Designing a minibinder against a Listeria booriae DUF1413 protein

The starting design is an 82-residue helical minibinder. Its target is a DUF1413 domain-containing protein from Listeria booriae, possibly just one domain of it.

Target sequence: MITLNELVAKCDTLDSQQKFRCRDLVAAVDWNREKRGKRIKIGSNFFDLVEAGEIEGVKALEKDSQNAQVYIKE

Starting design: SEMEREAIRKLIEQAKEVLKNKGKISEDEAKEDLRRIVKAALEVLGEDEDPKRLNTIENMDIEALVHAVERGIKKLEEILEQ

Predicted complex (target, then binder):
């Protein structure tokens, strides 16, 4: 099961200027295993933490061409 | 100053108490307590001037608020270690 804390911790492993989506922070098999409702909820919570300034060095960018929220590690 | 450090210690204690008791009260009451802690931490950190951040906090789910409080505690403890 994917957790909000797991996603936040993975941000510490990213290189400066690396762009990512929430799904990029975990193995594809683990992301695809989760129900759509859980993926939406954890993604929304991650976005809120970023917008509240609670994930250091991470900023939200515009959504990509597939309407997925993109972030950048600064 | 020693006055600021004592205020930080009290806020940490309050934050831990709110986290401990969140399951003993309604979710709406727990969210309000957690929001107060997050906002108080922002004031201590000098980060309370960003209205976008404050608005986000008002709309956060309980799971995000708990994470924010836990990180707030860690940041405040780091200040006391300096």
């Amino acid at each position: 099961m994917i957790t909000l804390n797991e996603l936040v911790a993975k941000c510490d492993t990213l290189d400066s200027q690396q762009k990512f989506r929430c799904r990029d922070l975990v193995a594809a098999v683990d992301w695809n295993r989760e129900k759509r409702g859980k993926r939406i909820k954890i993604g929304s919570n991650f976005f809120d933490l970023v917008e509240a300034g609670e994930i250091e060095g991470v900023k939200a960018l515009e959504k990509d061409s597939q309407n997925a929220q993109v972030y950048i590690k600064e | 100053s020693e006055m600021e450090r004592e205020a930080i210690r009290k806020l940490i204690e309050q934050a831990k108490e709110v986290l401990k008791n969140k399951g003993k009260i309604s979710e709406d009451e727990a969210k309000e307590d957690l929001r107060r802690i997050v906002k108080a931490a922002l004031e201590v950190l000098g980060e309370d001037e960003d209205p976008k951040r404050l608005n986000t906090i008002e709309n956060m789910d309980i799971e995000a608020l708990v994470h924010a409080v836990e990180r707030g505690i860690k940041k405040l403890e780091e200040i006391l270690e300096q």

Every structure and every effect on binding described here is computed by a model, not measured. Target residues are always labelled as such; all others belong to the binder.

On the binder's third helix, K52 forms a salt bridge with target E51, R53 rests on target A52, and T56 lies against target D48, E51 and A52. In the following loop, M60 meets target D48 and D61 pairs with target K41. On the fourth helix, A64 and H67 cover target L49, E63 hydrogen-bonds to target N45, and A68 and R71 reach a loop at target E54. Each design modifies the best so far, called the incumbent.

1. D61 forms a salt bridge with target K41, E63 bonds to target N45, and fourth-helix K75 grazes target E56. Are D61->G, E63->I and K75->R together likely to hurt the interaction? Result: Yes, predicted binding is far weaker. The model cannot place the binder reliably. Losing neighbouring polar contacts may be responsible, but no single substitution can be blamed.

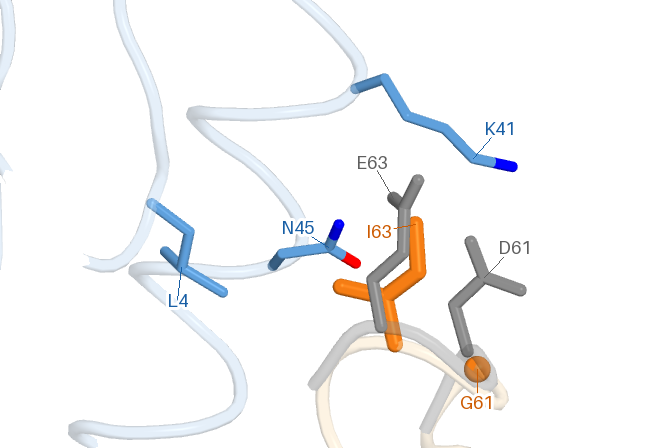
E63->I and D61->G, with old side chains gray, new ones orange, and target L4, K41 and N45 blue. The close-ups each come from a single predicted structure, whose polar contacts are dashed; the text follows the consensus of the predictions, so the two can differ.

2. T56 touches target D48, E51 and A52; E63 and A64 meet target N45; A64 also covers target L49; and H67 contacts target N5, V8 and L49. True or false: combining T56->A, E63->G, A64->P and H67->N would favor binding. Result: False; it is predicted to disfavor binding strongly. No dependable arrangement emerges. Glycine and proline both tend to destabilize helices and may disrupt the fourth.

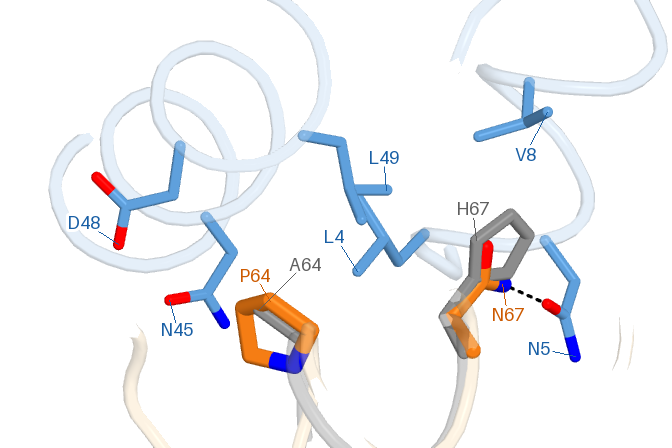
H67->N and A64->P with target L4, N5, V8, N45, D48 and L49.

3. E63 hydrogen-bonds to target N45. Does the E63->D variant lose affinity? Result: No, predicted affinity is about the same, and the incumbent stays. The shorter aspartate only brushes target L4, K41 and N45, suggesting that the hydrogen bond is dispensable.

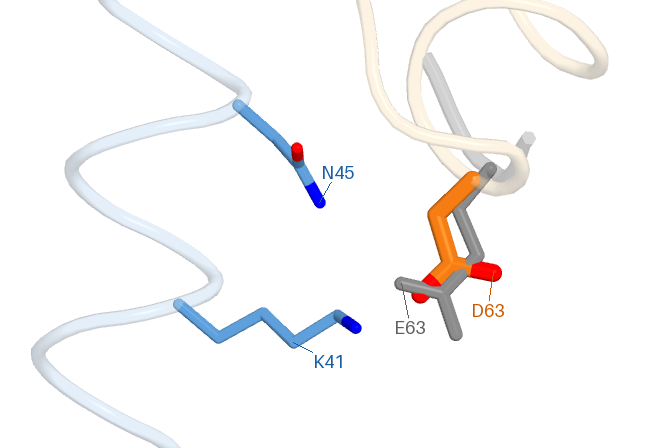
E63->D with target K41 and N45.

4. R53 rests on target A52. What consequence does R53->Y have for binding? Result: Modelled binding becomes much weaker. The binder's placement is uncertain; perhaps a rigid ring cannot fit where arginine's flexible chain lies.

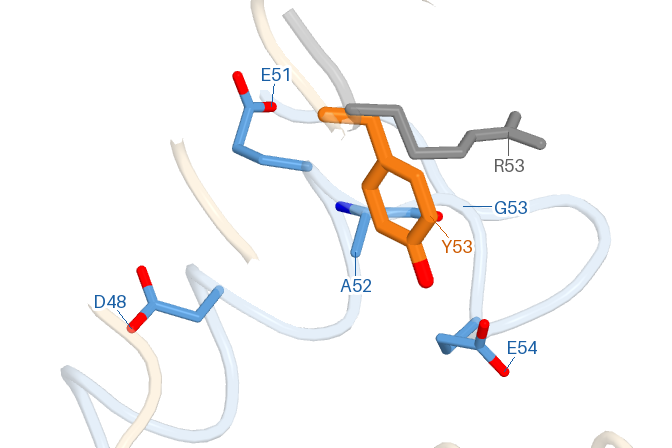
R53->Y, laid onto the earlier design's pose, with target D48, E51, A52, G53 and E54.

5. H67 hydrogen-bonds to target N5 and lies against target V8 and L49. Is H67->F likely to hurt the interaction? Result: No, it is predicted to help, and this becomes the incumbent. F67 nestles among target L4, N5, V8 and L49. A nonpolar ring probably suits this largely hydrophobic patch well enough to outweigh losing both the hydrogen bond and R71's packing against target E54.

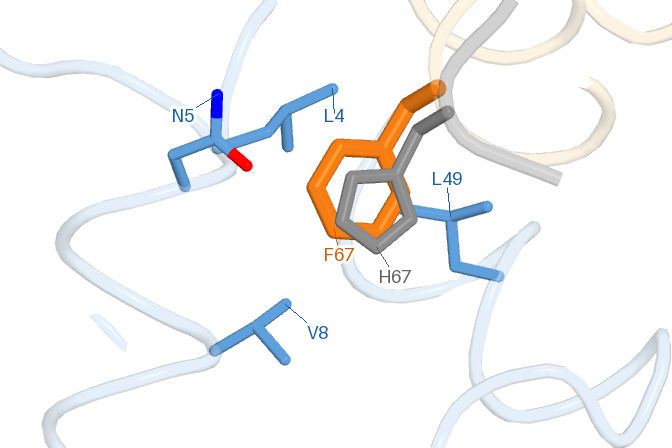
H67->F with target L4, N5, V8 and L49.

6. In the new incumbent, K52 no longer holds a lasting target contact. True or false: K52->H would favor binding. Result: True, according to the prediction, and the substitution is kept. H52 lies against target E51 and hydrogen-bonds to it. The compact polar ring may hold that contact more steadily than a flexible lysine.

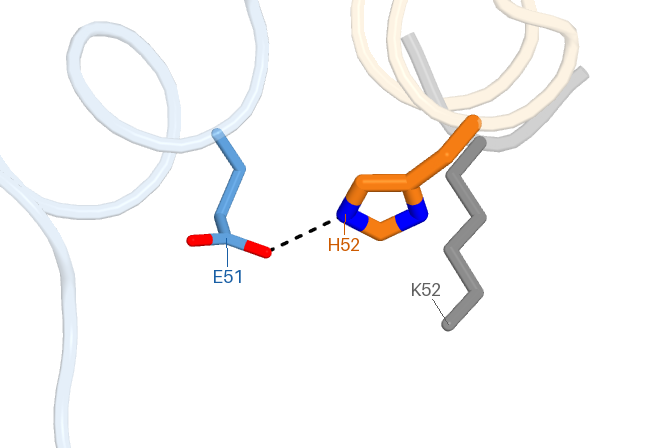
K52->H with target E51.

7. R53 touches target A52 and G53, E63 bonds to target N45, and F67 covers the hydrophobic patch. Does the variant with R53->Y, E63->Y and F67->Q lose affinity? Result: Yes, predicted affinity falls sharply. The model finds no convincing complex. R53->Y already does harm alone, and polar glutamine probably covers the patch poorly.

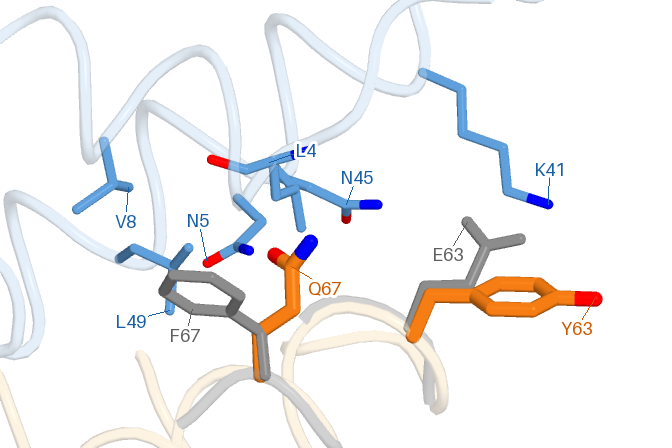
F67->Q and E63->Y, laid onto the earlier design's pose, with target L4, N5, V8, K41, N45 and L49.

8. H52 touches and hydrogen-bonds to target E51. What does H52->F do to binding? Result: Computed binding becomes far weaker. F52 makes no stable target contact. Phenylalanine lacks histidine's hydrogen-bonding nitrogens, so a ring alone seems insufficient beside this glutamate.

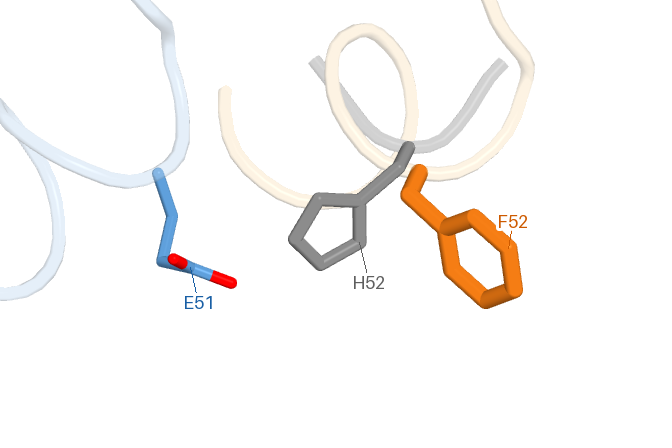
H52->F with target E51.

9. R53 meets target A52 and G53, third-helix I57 grazes target A52, D61 pairs with target K41, and A64 sits on target N45 and L49. Are R53->K, I57->V, D61->N and A64->S likely to hurt the interaction? Result: Yes, predicted binding is weaker. K53 and V57 preserve their contacts, while N61 and S64 hydrogen-bond to target N45. Those bonds apparently do not repay the lost salt bridge and nonpolar packing.

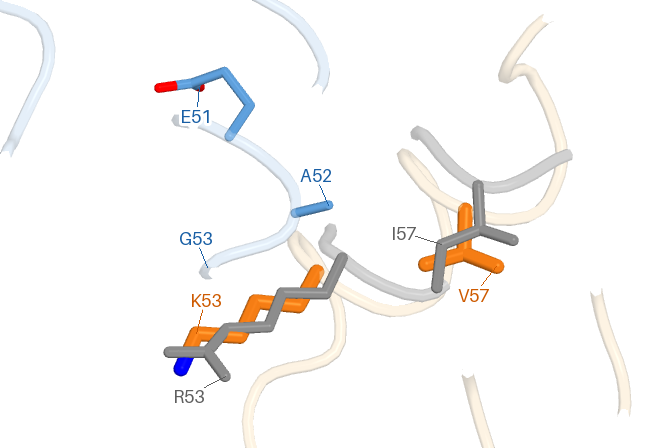
R53->K and I57->V with target E51, A52 and G53.

10. V44, on the second helix, has no regular contact with the target. True or false: V44->I would favor binding. Result: False; predicted binding is essentially unaffected, and the substitution is not kept. I44 also stays clear of the target, which probably explains why.

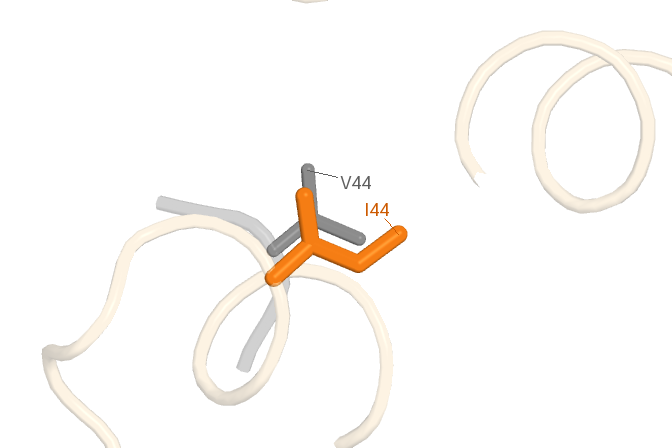
V44->I, with no target residue close enough to draw.

11. D61 pairs with target K41, and E63 bonds to target N45. R71 bonds to the backbone of target E54, and both R71 and K75 now form salt bridges with target E56. Do D61->W, E63->R, R71->Y and K75->Q together cost affinity? Result: Yes, the predicted loss is large. The binder has no reliable placement, plausibly because the salt-bridging side chains are gone and R63 brings positive charge near target K41.

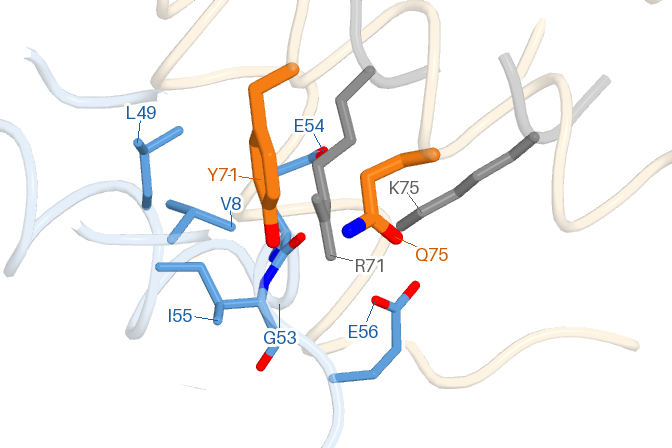
R71->Y and K75->Q, laid onto the earlier design's pose, with target V8, L49, G53, E54, I55 and E56.

12. Third-helix N55 has no persistent target contact, E63 bonds to target N45, and R71 engages target E54 and E56. What consequence do N55->R, E63->D and R71->N have? Result: Predicted binding becomes stronger, and all three are carried forward. N71 gives up the salt bridge but hydrogen-bonds to both backbone and side chain of target E54. R55 finds no steady partner, and D63 only skims the target. Elsewhere, M60 gains contact with target L49 and R53 loses target G53. N71's short amide is a plausible contributor, though its effect is not isolated.

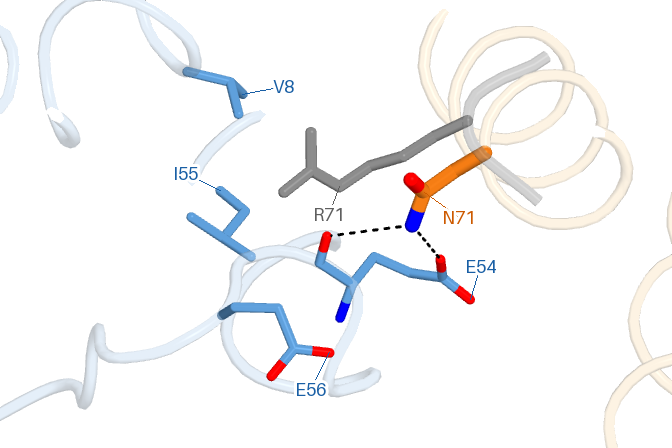
R71->N with target V8, E54, I55 and E56.

13. A68 sits against target E54. Is A68->Q likely to hurt the interaction? Result: Yes, it is predicted to hurt greatly. Q68 adds a hydrogen bond to target E54, and salt bridges appear from R53 to target E54 and from D63 to target K41. However, N71 loses its bond to the backbone of target E54. The larger side chain may disturb a close fit that matters more than the added contacts.

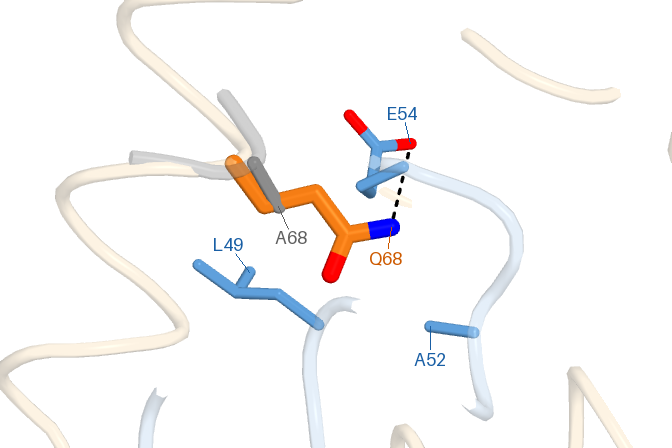
A68->Q with target L49, A52 and E54.

14. First-helix I8 and fourth-helix K74, E77 and I79 all lack sustained target contacts. True or false: combining I8->A, K74->R, E77->N and I79->A would favor binding. Result: True; modelled binding improves, and this becomes the incumbent. Of the new residues, only R74 reaches the target, brushing target E56. The contacts do not explain the gain.

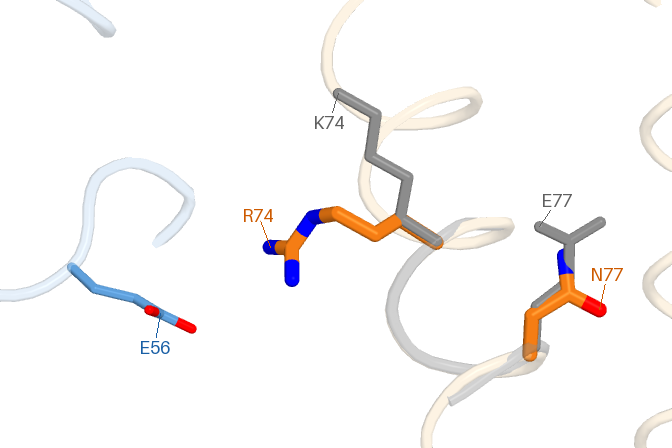
K74->R and E77->N with target E56.

15. Third-helix N59 grazes target D48, A68 rests on target E54, and K75 lightly touches target G53, E54 and E56. Does the variant with N59->E, A68->I and K75->R lose affinity? Result: Yes, predicted affinity drops steeply. I68 presses against target L49 and E54, while E59 and R75 hold no target contact. A64 loses target L49, and N71 loses its bonds to target E54. As with glutamine, bulk at position 68 is a likely cause.

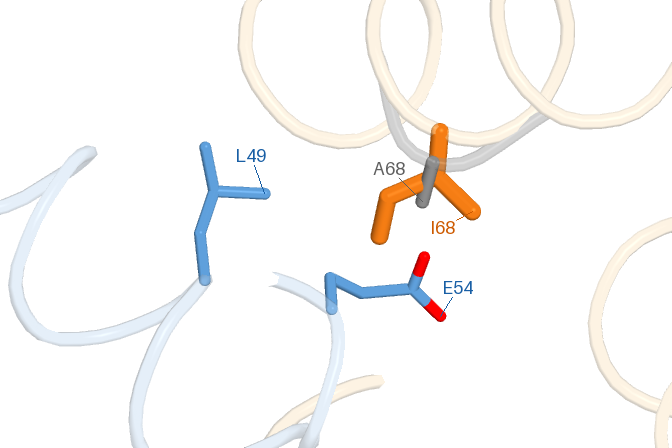
A68->I with target L49 and E54.

16. D61 pairs with target K41, F67 covers the hydrophobic patch, and N71 bonds to target E54. What do D61->N, F67->Y and N71->F do to binding? Result: Computed binding becomes much weaker. N61 bonds to target N45 instead, Y67 keeps the patch contacts, F71 lies on target E54 and E56, and M60 loses target L49. The missing salt bridge and hydrogen bonds may explain the decline, though tyrosine's hydroxyl could also contribute.

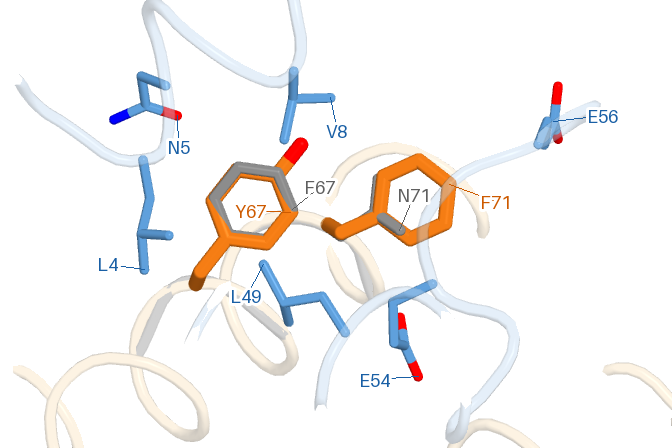
F67->Y and N71->F with target L4, N5, V8, L49, E54 and E56.

The best overall is design 14, predicted to bind far better than the start, with a confidently modelled interface. It carries I8->A, K52->H, N55->R, E63->D, H67->F, R71->N, K74->R, E77->N and I79->A.

Final design: SEMEREAARKLIEQAKEVLKNKGKISEDEAKEDLRRIVKAALEVLGEDEDPHRLRTIENMDIDALVFAVENGIRKLNEALEQ

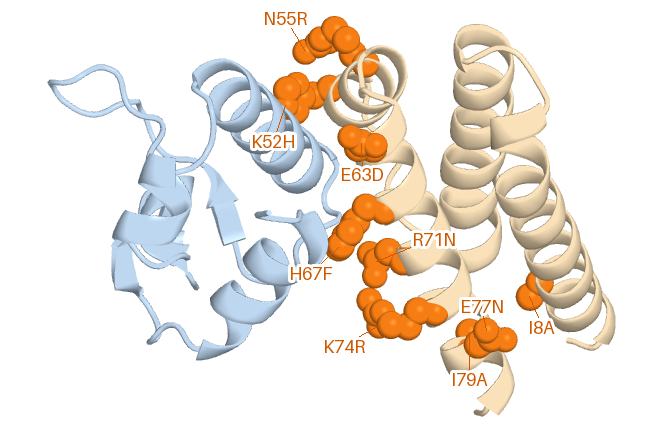
The final complex, with the target pale blue, the binder pale orange, and side chains that differ from the start as orange spheres.

What does this target want from a binder? The predictions favor a nonpolar ring at position 67, against target L4, V8 and L49; a hydrogen-bonding histidine at 52, beside target E51; and a small alanine at 68, against target E54. They also prefer arginine to tyrosine at 53, over target A52. Single substitutions support each of these choices.

With less certainty, since the evidence comes from combined substitutions, they favor an acidic residue at 61 for target K41, alanine at 64 against target N45 and L49, and a short amide at 71 for target E54. T56 and M60 complete the packing around target D48, while position 63 accepts either glutamate or aspartate.

The predictions argue against phenylalanine at 52, bulk at 68 and, probably, helix-breaking residues in the fourth helix. They also caution against adding polar contacts at the expense of an existing close fit.